# Shaping a nanobody against ribosomal protein uL23

The target is uL23, a protein of the large ribosomal subunit, from the archaeal group Nitrososphaeria. The sequence used here may represent a single domain.

Target sequence: MSKETTTKAAASAAEPKKEAPKKEANATAAPTISMTAEEATSLIIAPYVTEKTFNQIEKENKLAFIVAEKASKKEIIEAIQILYEAEATEVNTTRTIRGKKAFVRFKAPEGARDLATKLGLV

The binder is a 118-residue nanobody (VHH), numbered sequentially rather than by an antibody scheme.

Starting sequence: EVQLQESGGGLVQAGGSLRLSCAASGSSLKNYLLGWYRQAPGKQREVVAVITMGGRATYVDSVKGRFTISRDNAKNTVYLQMNSLKPEDTAVYYCNVINLLNPRYKEWGKGTLVTVSS

Computed backbone of the complex, before any changes:
């Protein structure tokens, strides 16, 4: 018995409508790049906490991540929303010999602290 | 290292229900992104459902309203309740766990077969 399967799960399944519209719910279009949770995990390699980045959590509401070399700032913002349920307002990136670092500022007050606490980083 | 054990698959008639379980050992799943994927014969593996650390679930359109993913961190287990099953849901179902502290490391279960007959 032969069954033809038409499967489109990956492209549409990860759209988190209920995840709080951290992009301020402005009429600005949804992110122009839609991605699945699987794609998001390929972009975010790990949160990154050192003595320097720890101060940024408290003083600048920023949390650092190691990200894929090819990840754009827009992709990083979307991936963070999908994986960590946190809205970012700003991302700055720096390439280093050991990888690309992304410094993510959060919209929610204390958003970086809250996420770091949930992950057990602080 | 996380080891995963799936259960709950089997043969069921269309319209029926099954509950899949994936129990983890070796580490707590609380900091993990958890999911169910499936692969039908001759097809690529596709996502079915994903649930975040905070419990927010997302689903592929073809299963919305019929399937529910949930997690029980105390039992270190992720579930997939599958209702109103259709023959096109026939596939091997895999649980997947992704460590959000180190997302490059993903663990997959060995799969459990779900067969839906008409």

The site combines helix, strand and loop surfaces. It includes the target's nonpolar L83, Y84 and L119, its polar T41, and its charged E38, E85 and K118. The nanobody approaches mainly through its CDR2 and CDR3 loops.

Every structure and every binding outcome described here is computed, and none is measured. Each mutant is built on and compared with the template, meaning the best design so far, which is initially the starting sequence.

## 1. R56K+L101F

The binder's R56, in CDR2, forms a salt bridge with target E85, while its L101, in CDR3, lies against target L119 and L121. What happens with lysine and phenylalanine in their places?

Prediction: The mutant ranks far worse, and the model cannot place it reliably on the target. Lysine keeps the charge but lacks arginine's broad hydrogen-bonding head, and phenylalanine is larger and more rigid than leucine. Either could be responsible.

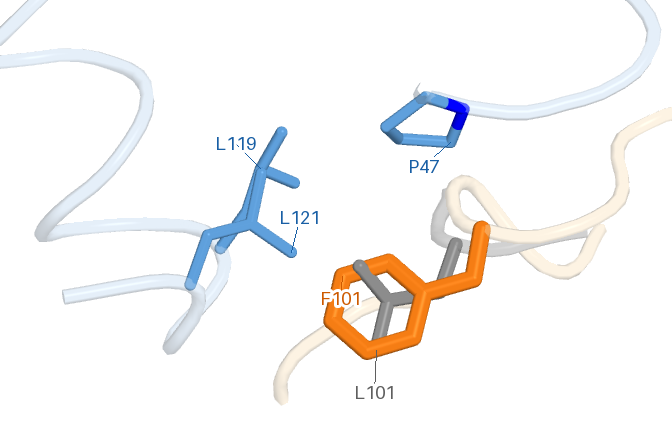
L101F near target P47, L119 and L121, with the old side chain in gray, the new one in orange and target residues in blue. Dashes in these pictures mark polar contacts in a single prediction; the text goes by what most predictions agree on, which may be fewer bonds.

## 2. V50L+L100V

In CDR2, the binder's V50 touches target A37. In CDR3, L100 rests against target L83 and Y84 and hydrogen-bonds to Y84 through its backbone. How does exchanging valine and leucine work out?

Prediction: This pair ranks far worse, with no dependable binding arrangement. Leucine may crowd A37, or the shorter valine may fall short of L83 and Y84. The two effects cannot be separated.

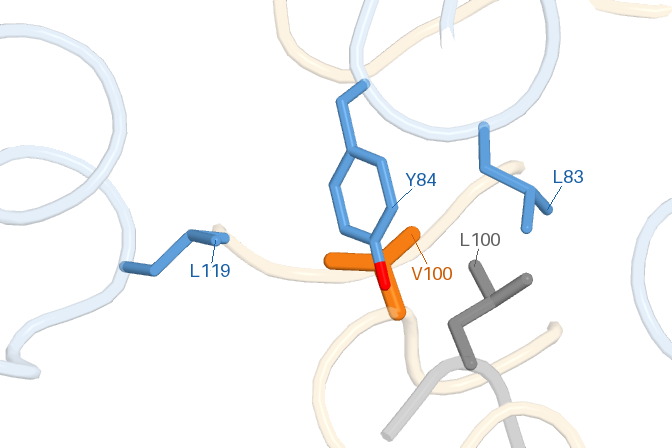
L100V with target L83, Y84 and L119.

## 3. R56K+L101I

Lysine again replaces the binder's R56, the partner of target E85. What if L101, beside target L119 and L121, now becomes isoleucine?

Prediction: The result ranks worse than the template, and its position on the target is uncertain. The drop is smaller than in mutant 1, which shares R56K, so isoleucine seems less disruptive than phenylalanine at 101, perhaps because it matches leucine in size. The remaining loss could come from either mutation.

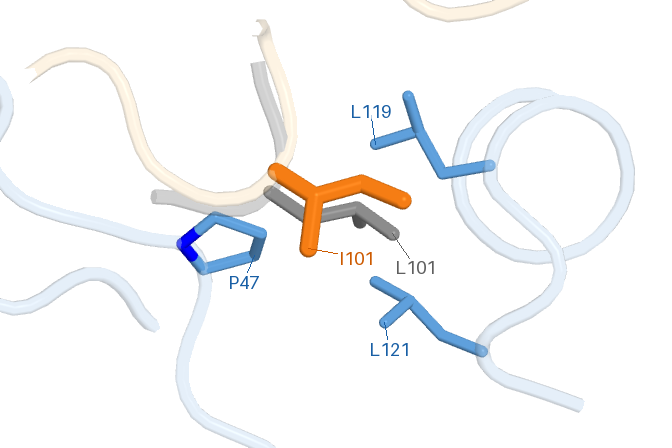
L101I beside target P47, L119 and L121.

## 4. K106E

The binder's K106, in CDR3, hydrogen-bonds to target T41. What does reversing its charge do?

Prediction: Glutamate ranks far worse and yields no trustworthy complex. Target E38 is nearby on the same helix as T41, so repulsion between two acidic side chains is a plausible cause.

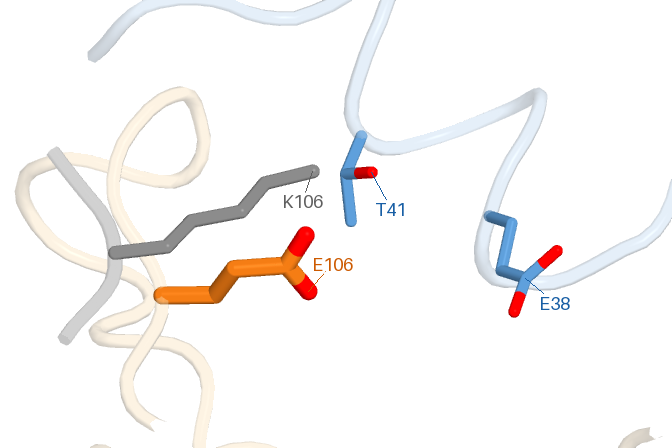
K106E with target E38 and T41.

## 5. T52N

The binder's T52, in CDR2, both hydrogen-bonds to target E85 and sits snugly against it. Can asparagine, another small polar residue, stand in?

Prediction: T52N ranks worse, leaving the docking unresolved. Asparagine can donate a hydrogen bond, but its polar group lies farther from the backbone and it lacks threonine's methyl group. The fit to E85 probably depends on that compact geometry.

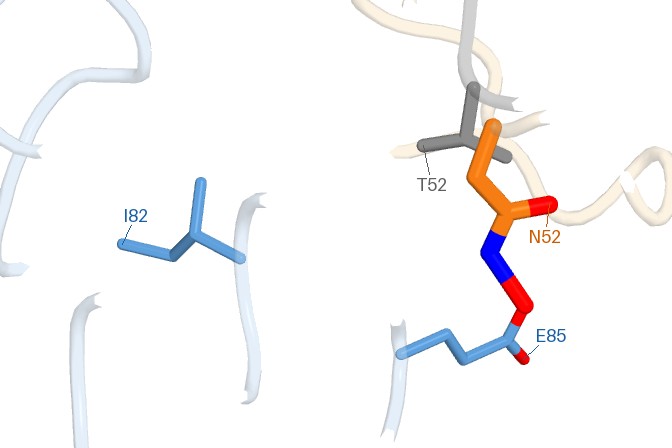
T52N near target I82 and E85.

## 6. P103W

The binder's P103, in CDR3, makes contact with target T41. How does a tryptophan fare here?

Prediction: It ranks far worse, and no convincing placement emerges. The bulky double ring may not fit the space by target I44, I45 and Y84. Removing proline also loosens the loop, though this mutant alone cannot show whether that matters.

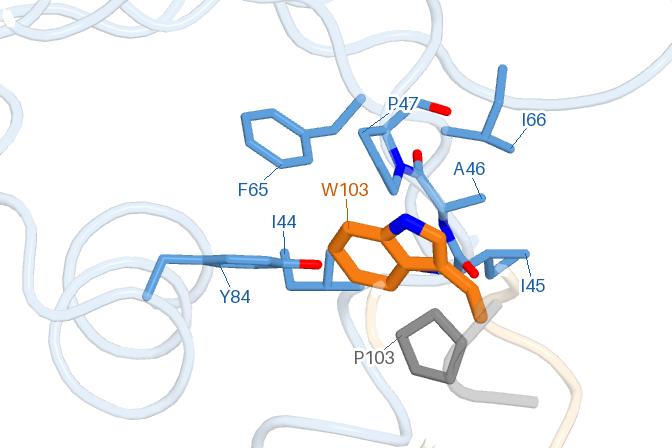
P103W laid onto the template's pose, among target residues including I44, I45, P47 and Y84.

## 7. K106Q

What if the binder's K106, which hydrogen-bonds to target T41, becomes neutral glutamine?

Prediction: The ranking is essentially unchanged, and the template stays. The nanobody sits somewhat differently, and Q106 keeps no consistent contact with the target. The lysine's charge and hydrogen bond therefore look dispensable, suggesting that K106E suffers from the negative charge it adds.

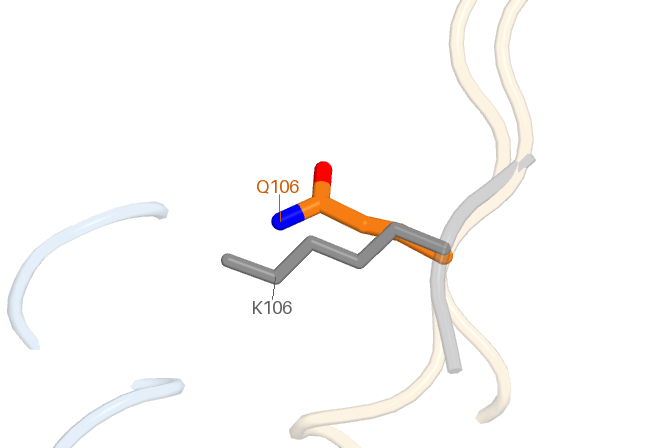
K106Q with the old binder laid onto the new pose, and no target residue close enough to be drawn.

## 8. G54M

The binder's G54, in CDR2, only grazes target E85. What comes of giving it a long, flexible methionine side chain?

Prediction: Mutant and template rank about level, so the mutation is not kept. The binder adjusts its position and M54 leans against target K118. There is evidently room for a side chain, but the added contact brings no net gain in predicted binding.

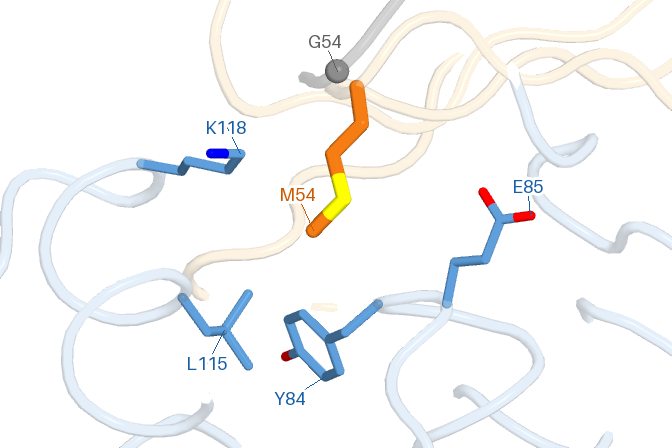
G54M with target Y84, E85, L115 and K118.

## 9. L100I+L101Y

These neighboring CDR3 leucines cover target L83 and Y84 (from L100) and target L119 and L121 (from L101). How do isoleucine and tyrosine compare?

Prediction: Together they rank far worse, and the model finds no clear way to dock them. Isoleucine branches next to the backbone, like the valine in mutant 2, while tyrosine brings a ring, like the phenylalanine in mutant 1. Either shape may spoil the nonpolar fit.

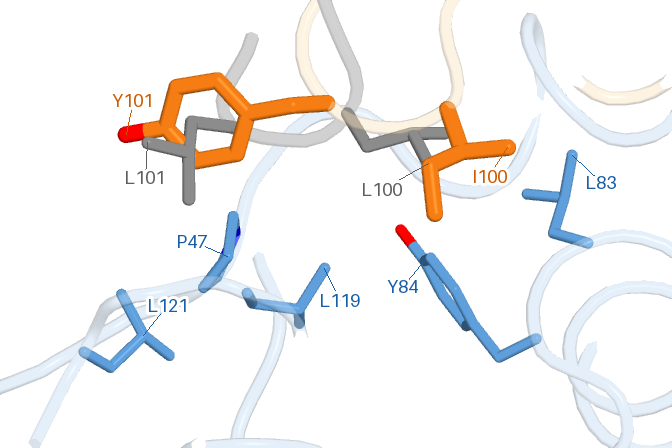
L100I+L101Y with target P47, L83, Y84, L119 and L121.

## 10. G54P

The binder's G54 lies at the edge of target E85. What is the effect of proline in this spot?

Prediction: Proline ranks worse, with an ill-defined binding position. Since methionine is tolerated, simply having a side chain is unlikely to be the problem. Proline restricts the backbone and removes its NH group, which may disturb how CDR2 meets E85.

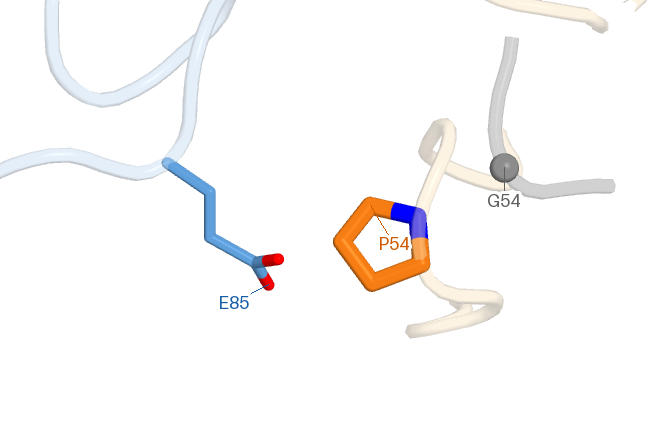
G54P next to target E85.

## 11. N31L+L101F

The binder's N31, in CDR1, brushes target K118 and L119, and L101 contacts target L119 and L121. What follows when they become leucine and phenylalanine?

Prediction: The combination ranks far worse and cannot be positioned with confidence. Every mutant so far with a ring at 101 has dropped steeply. That casts suspicion on L101F, but leaves the effect of N31L unknown.

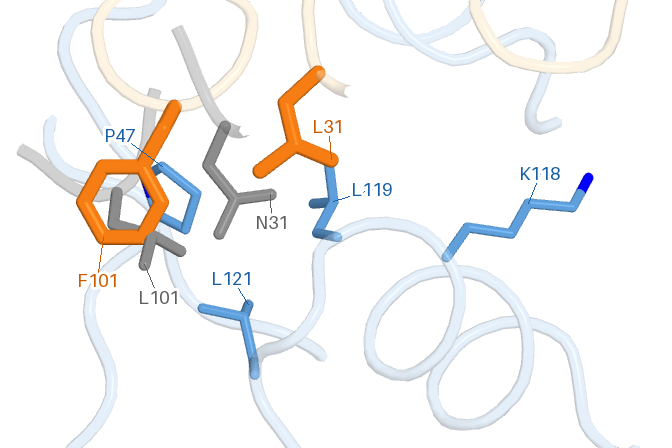
N31L+L101F near target P47, K118, L119 and L121.

## 12. N31L+L34A

Leucine again replaces the binder's N31, on the fringe of target K118 and L119. What if it is paired with alanine at L34, a CDR1 residue with no regular target contact?

Prediction: This mutant ranks better and becomes the template, so both mutations carry forward. The nanobody settles into an altered position, with L31 against target L119 and A34 still off the interface.

Leucine plausibly suits the nonpolar L119 better than asparagine does. However, L34A could act indirectly by reshaping the binder, so neither mutation earns sole credit. The result also points more firmly to L101F as the trouble in mutant 11.

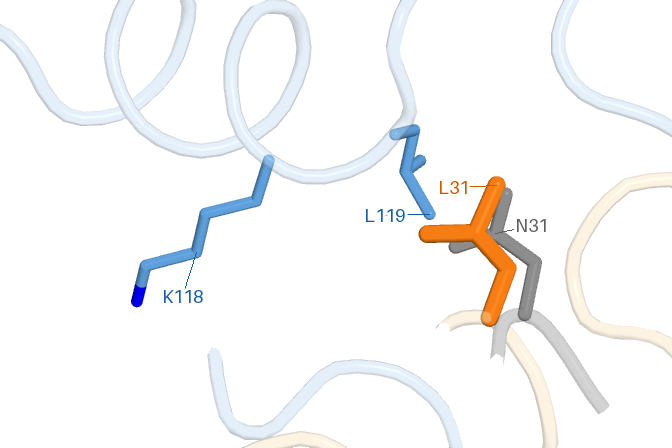
N31L with target K118 and L119.

## 13. L101W

In the new template, the binder's L101 rests on target L119. How does tryptophan do in its place?

Prediction: The mutant ranks far worse, with no reliable docked structure. This time the change at 101 stands alone. Together with the phenylalanine and tyrosine mutants, it suggests that the space beside L119 suits leucine and accommodates aromatic rings poorly.

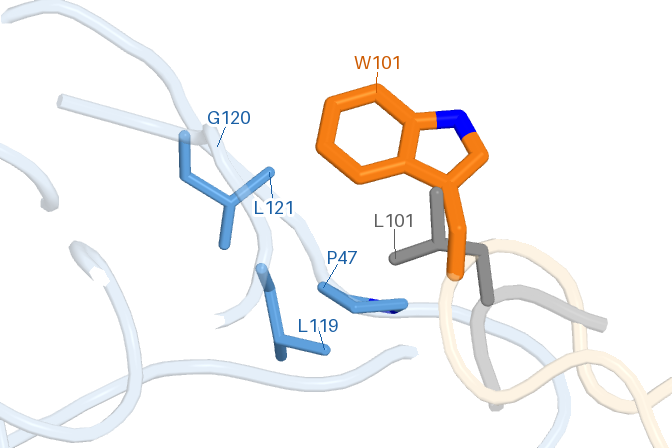
L101W among target P47, L119, G120 and L121.

## 14. G54R+K106R

The binder's G54 makes glancing contact with target E85, while K106 touches and hydrogen-bonds to target T41. What do two arginines do?

Prediction: The pair ranks worse, and the binder is repositioned. R106 hydrogen-bonds to T41 and gains a salt bridge with target E38. R54 lies against E85 and hydrogen-bonds to its backbone, but also brings positive charge close to target K118. That repulsion may outweigh the gains, although neither arginine is tested alone.

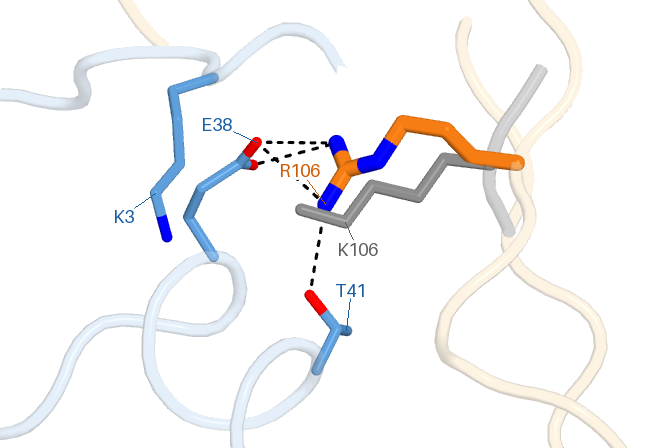
K106R with target K3, E38 and T41.

## 15. T52Y+R104W

The binder's T52 holds target E85 through a hydrogen bond and close contact, and R104, in CDR3, lies against target I45. How do two aromatic replacements perform?

Prediction: They rank far worse, and the complex is poorly defined. Tyrosine probably cannot reproduce threonine's short reach to E85, in keeping with the T52N result. Tryptophan at 104 may add its own penalty.

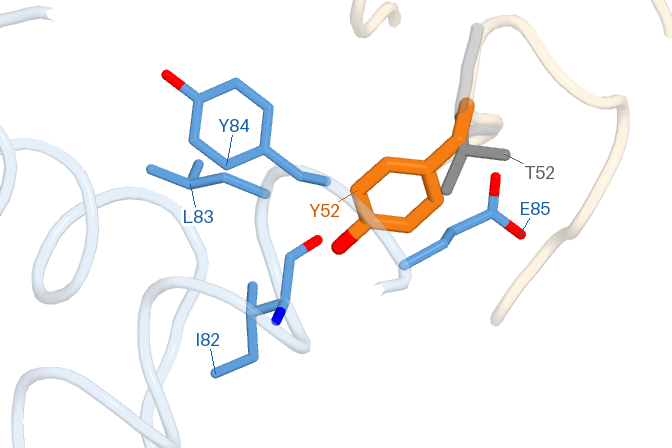
T52Y laid onto the template's pose, near target I82, L83, Y84 and E85.

## 16. P103L

The binder's P103 touches target T41. What happens when it becomes leucine?

Prediction: P103L ranks far better and becomes the template. The binder moves, and L103 nestles among target T41, I44, I45 and L83, while its backbone hydrogen-bonds to the backbone of I45. The binder's K106 loses its contacts with T41, consistent with their being dispensable.

Leucine appears to fill a largely nonpolar hollow that proline cannot reach into and that tryptophan probably overfills. Replacing proline also frees a backbone NH, which may enable the pairing with the target strand.

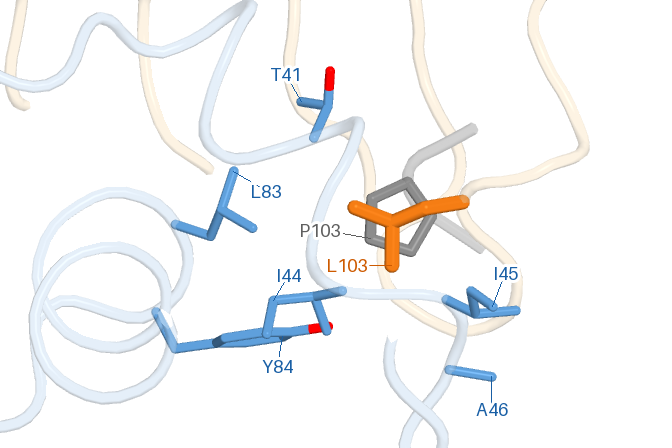
P103L with target T41, I44, I45, A46, L83 and Y84.

## The final design

The best design overall is mutant 16, carrying N31L+L34A+P103L. It ranks far better than the starting nanobody, and its interface is modelled with confidence.

Final sequence: EVQLQESGGGLVQAGGSLRLSCAASGSSLKLYLAGWYRQAPGKQREVVAVITMGGRATYVDSVKGRFTISRDNAKNTVYLQMNSLKPEDTAVYYCNVINLLNLRYKEWGKGTLVTVSS

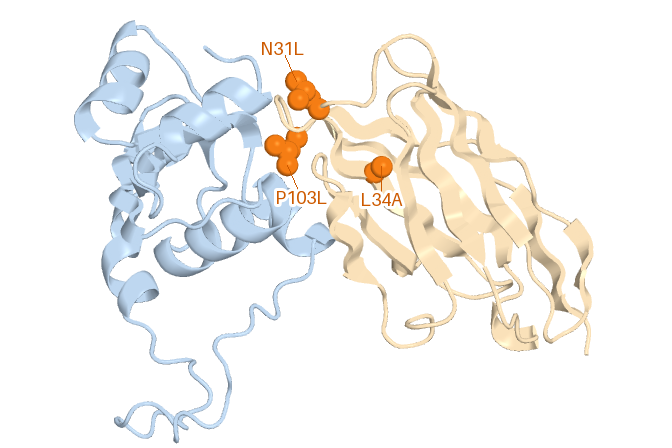
The final complex, with the target in pale blue, the binder in pale orange and the side chains that differ from the start as orange spheres.

## What does this target want from a binder?

The predictions favor leucine-sized nonpolar side chains at the heart of the interface. Binder L103 fits among target T41, I44, I45 and L83, and L100 covers L83 and Y84, with backbone hydrogen bonds to I45 and Y84 respectively. Binder L101, M53 and L31 gather around target L119, with L31 supported only in combination with L34A. Further contacts come from binder Y37 on target E38, V50 on A37, I98 on T41 and R104 on I45.

At target E85, the predictions favor a polar grip from CDR2: the compact T52, the backbone of G54 and a salt bridge from R56, though R56 is never changed alone.

They disfavor aromatic rings at binder position 101, tryptophan at 103, asparagine at 52, proline at 54 and glutamate at 106. Valine or isoleucine at 100, tyrosine at 52 and arginine at 54 are also suspect, but appear only in double mutants. Added contacts alone do not ensure better predicted binding, and the largest gain comes from a side chain whose size and chemistry seem to match the surface it meets.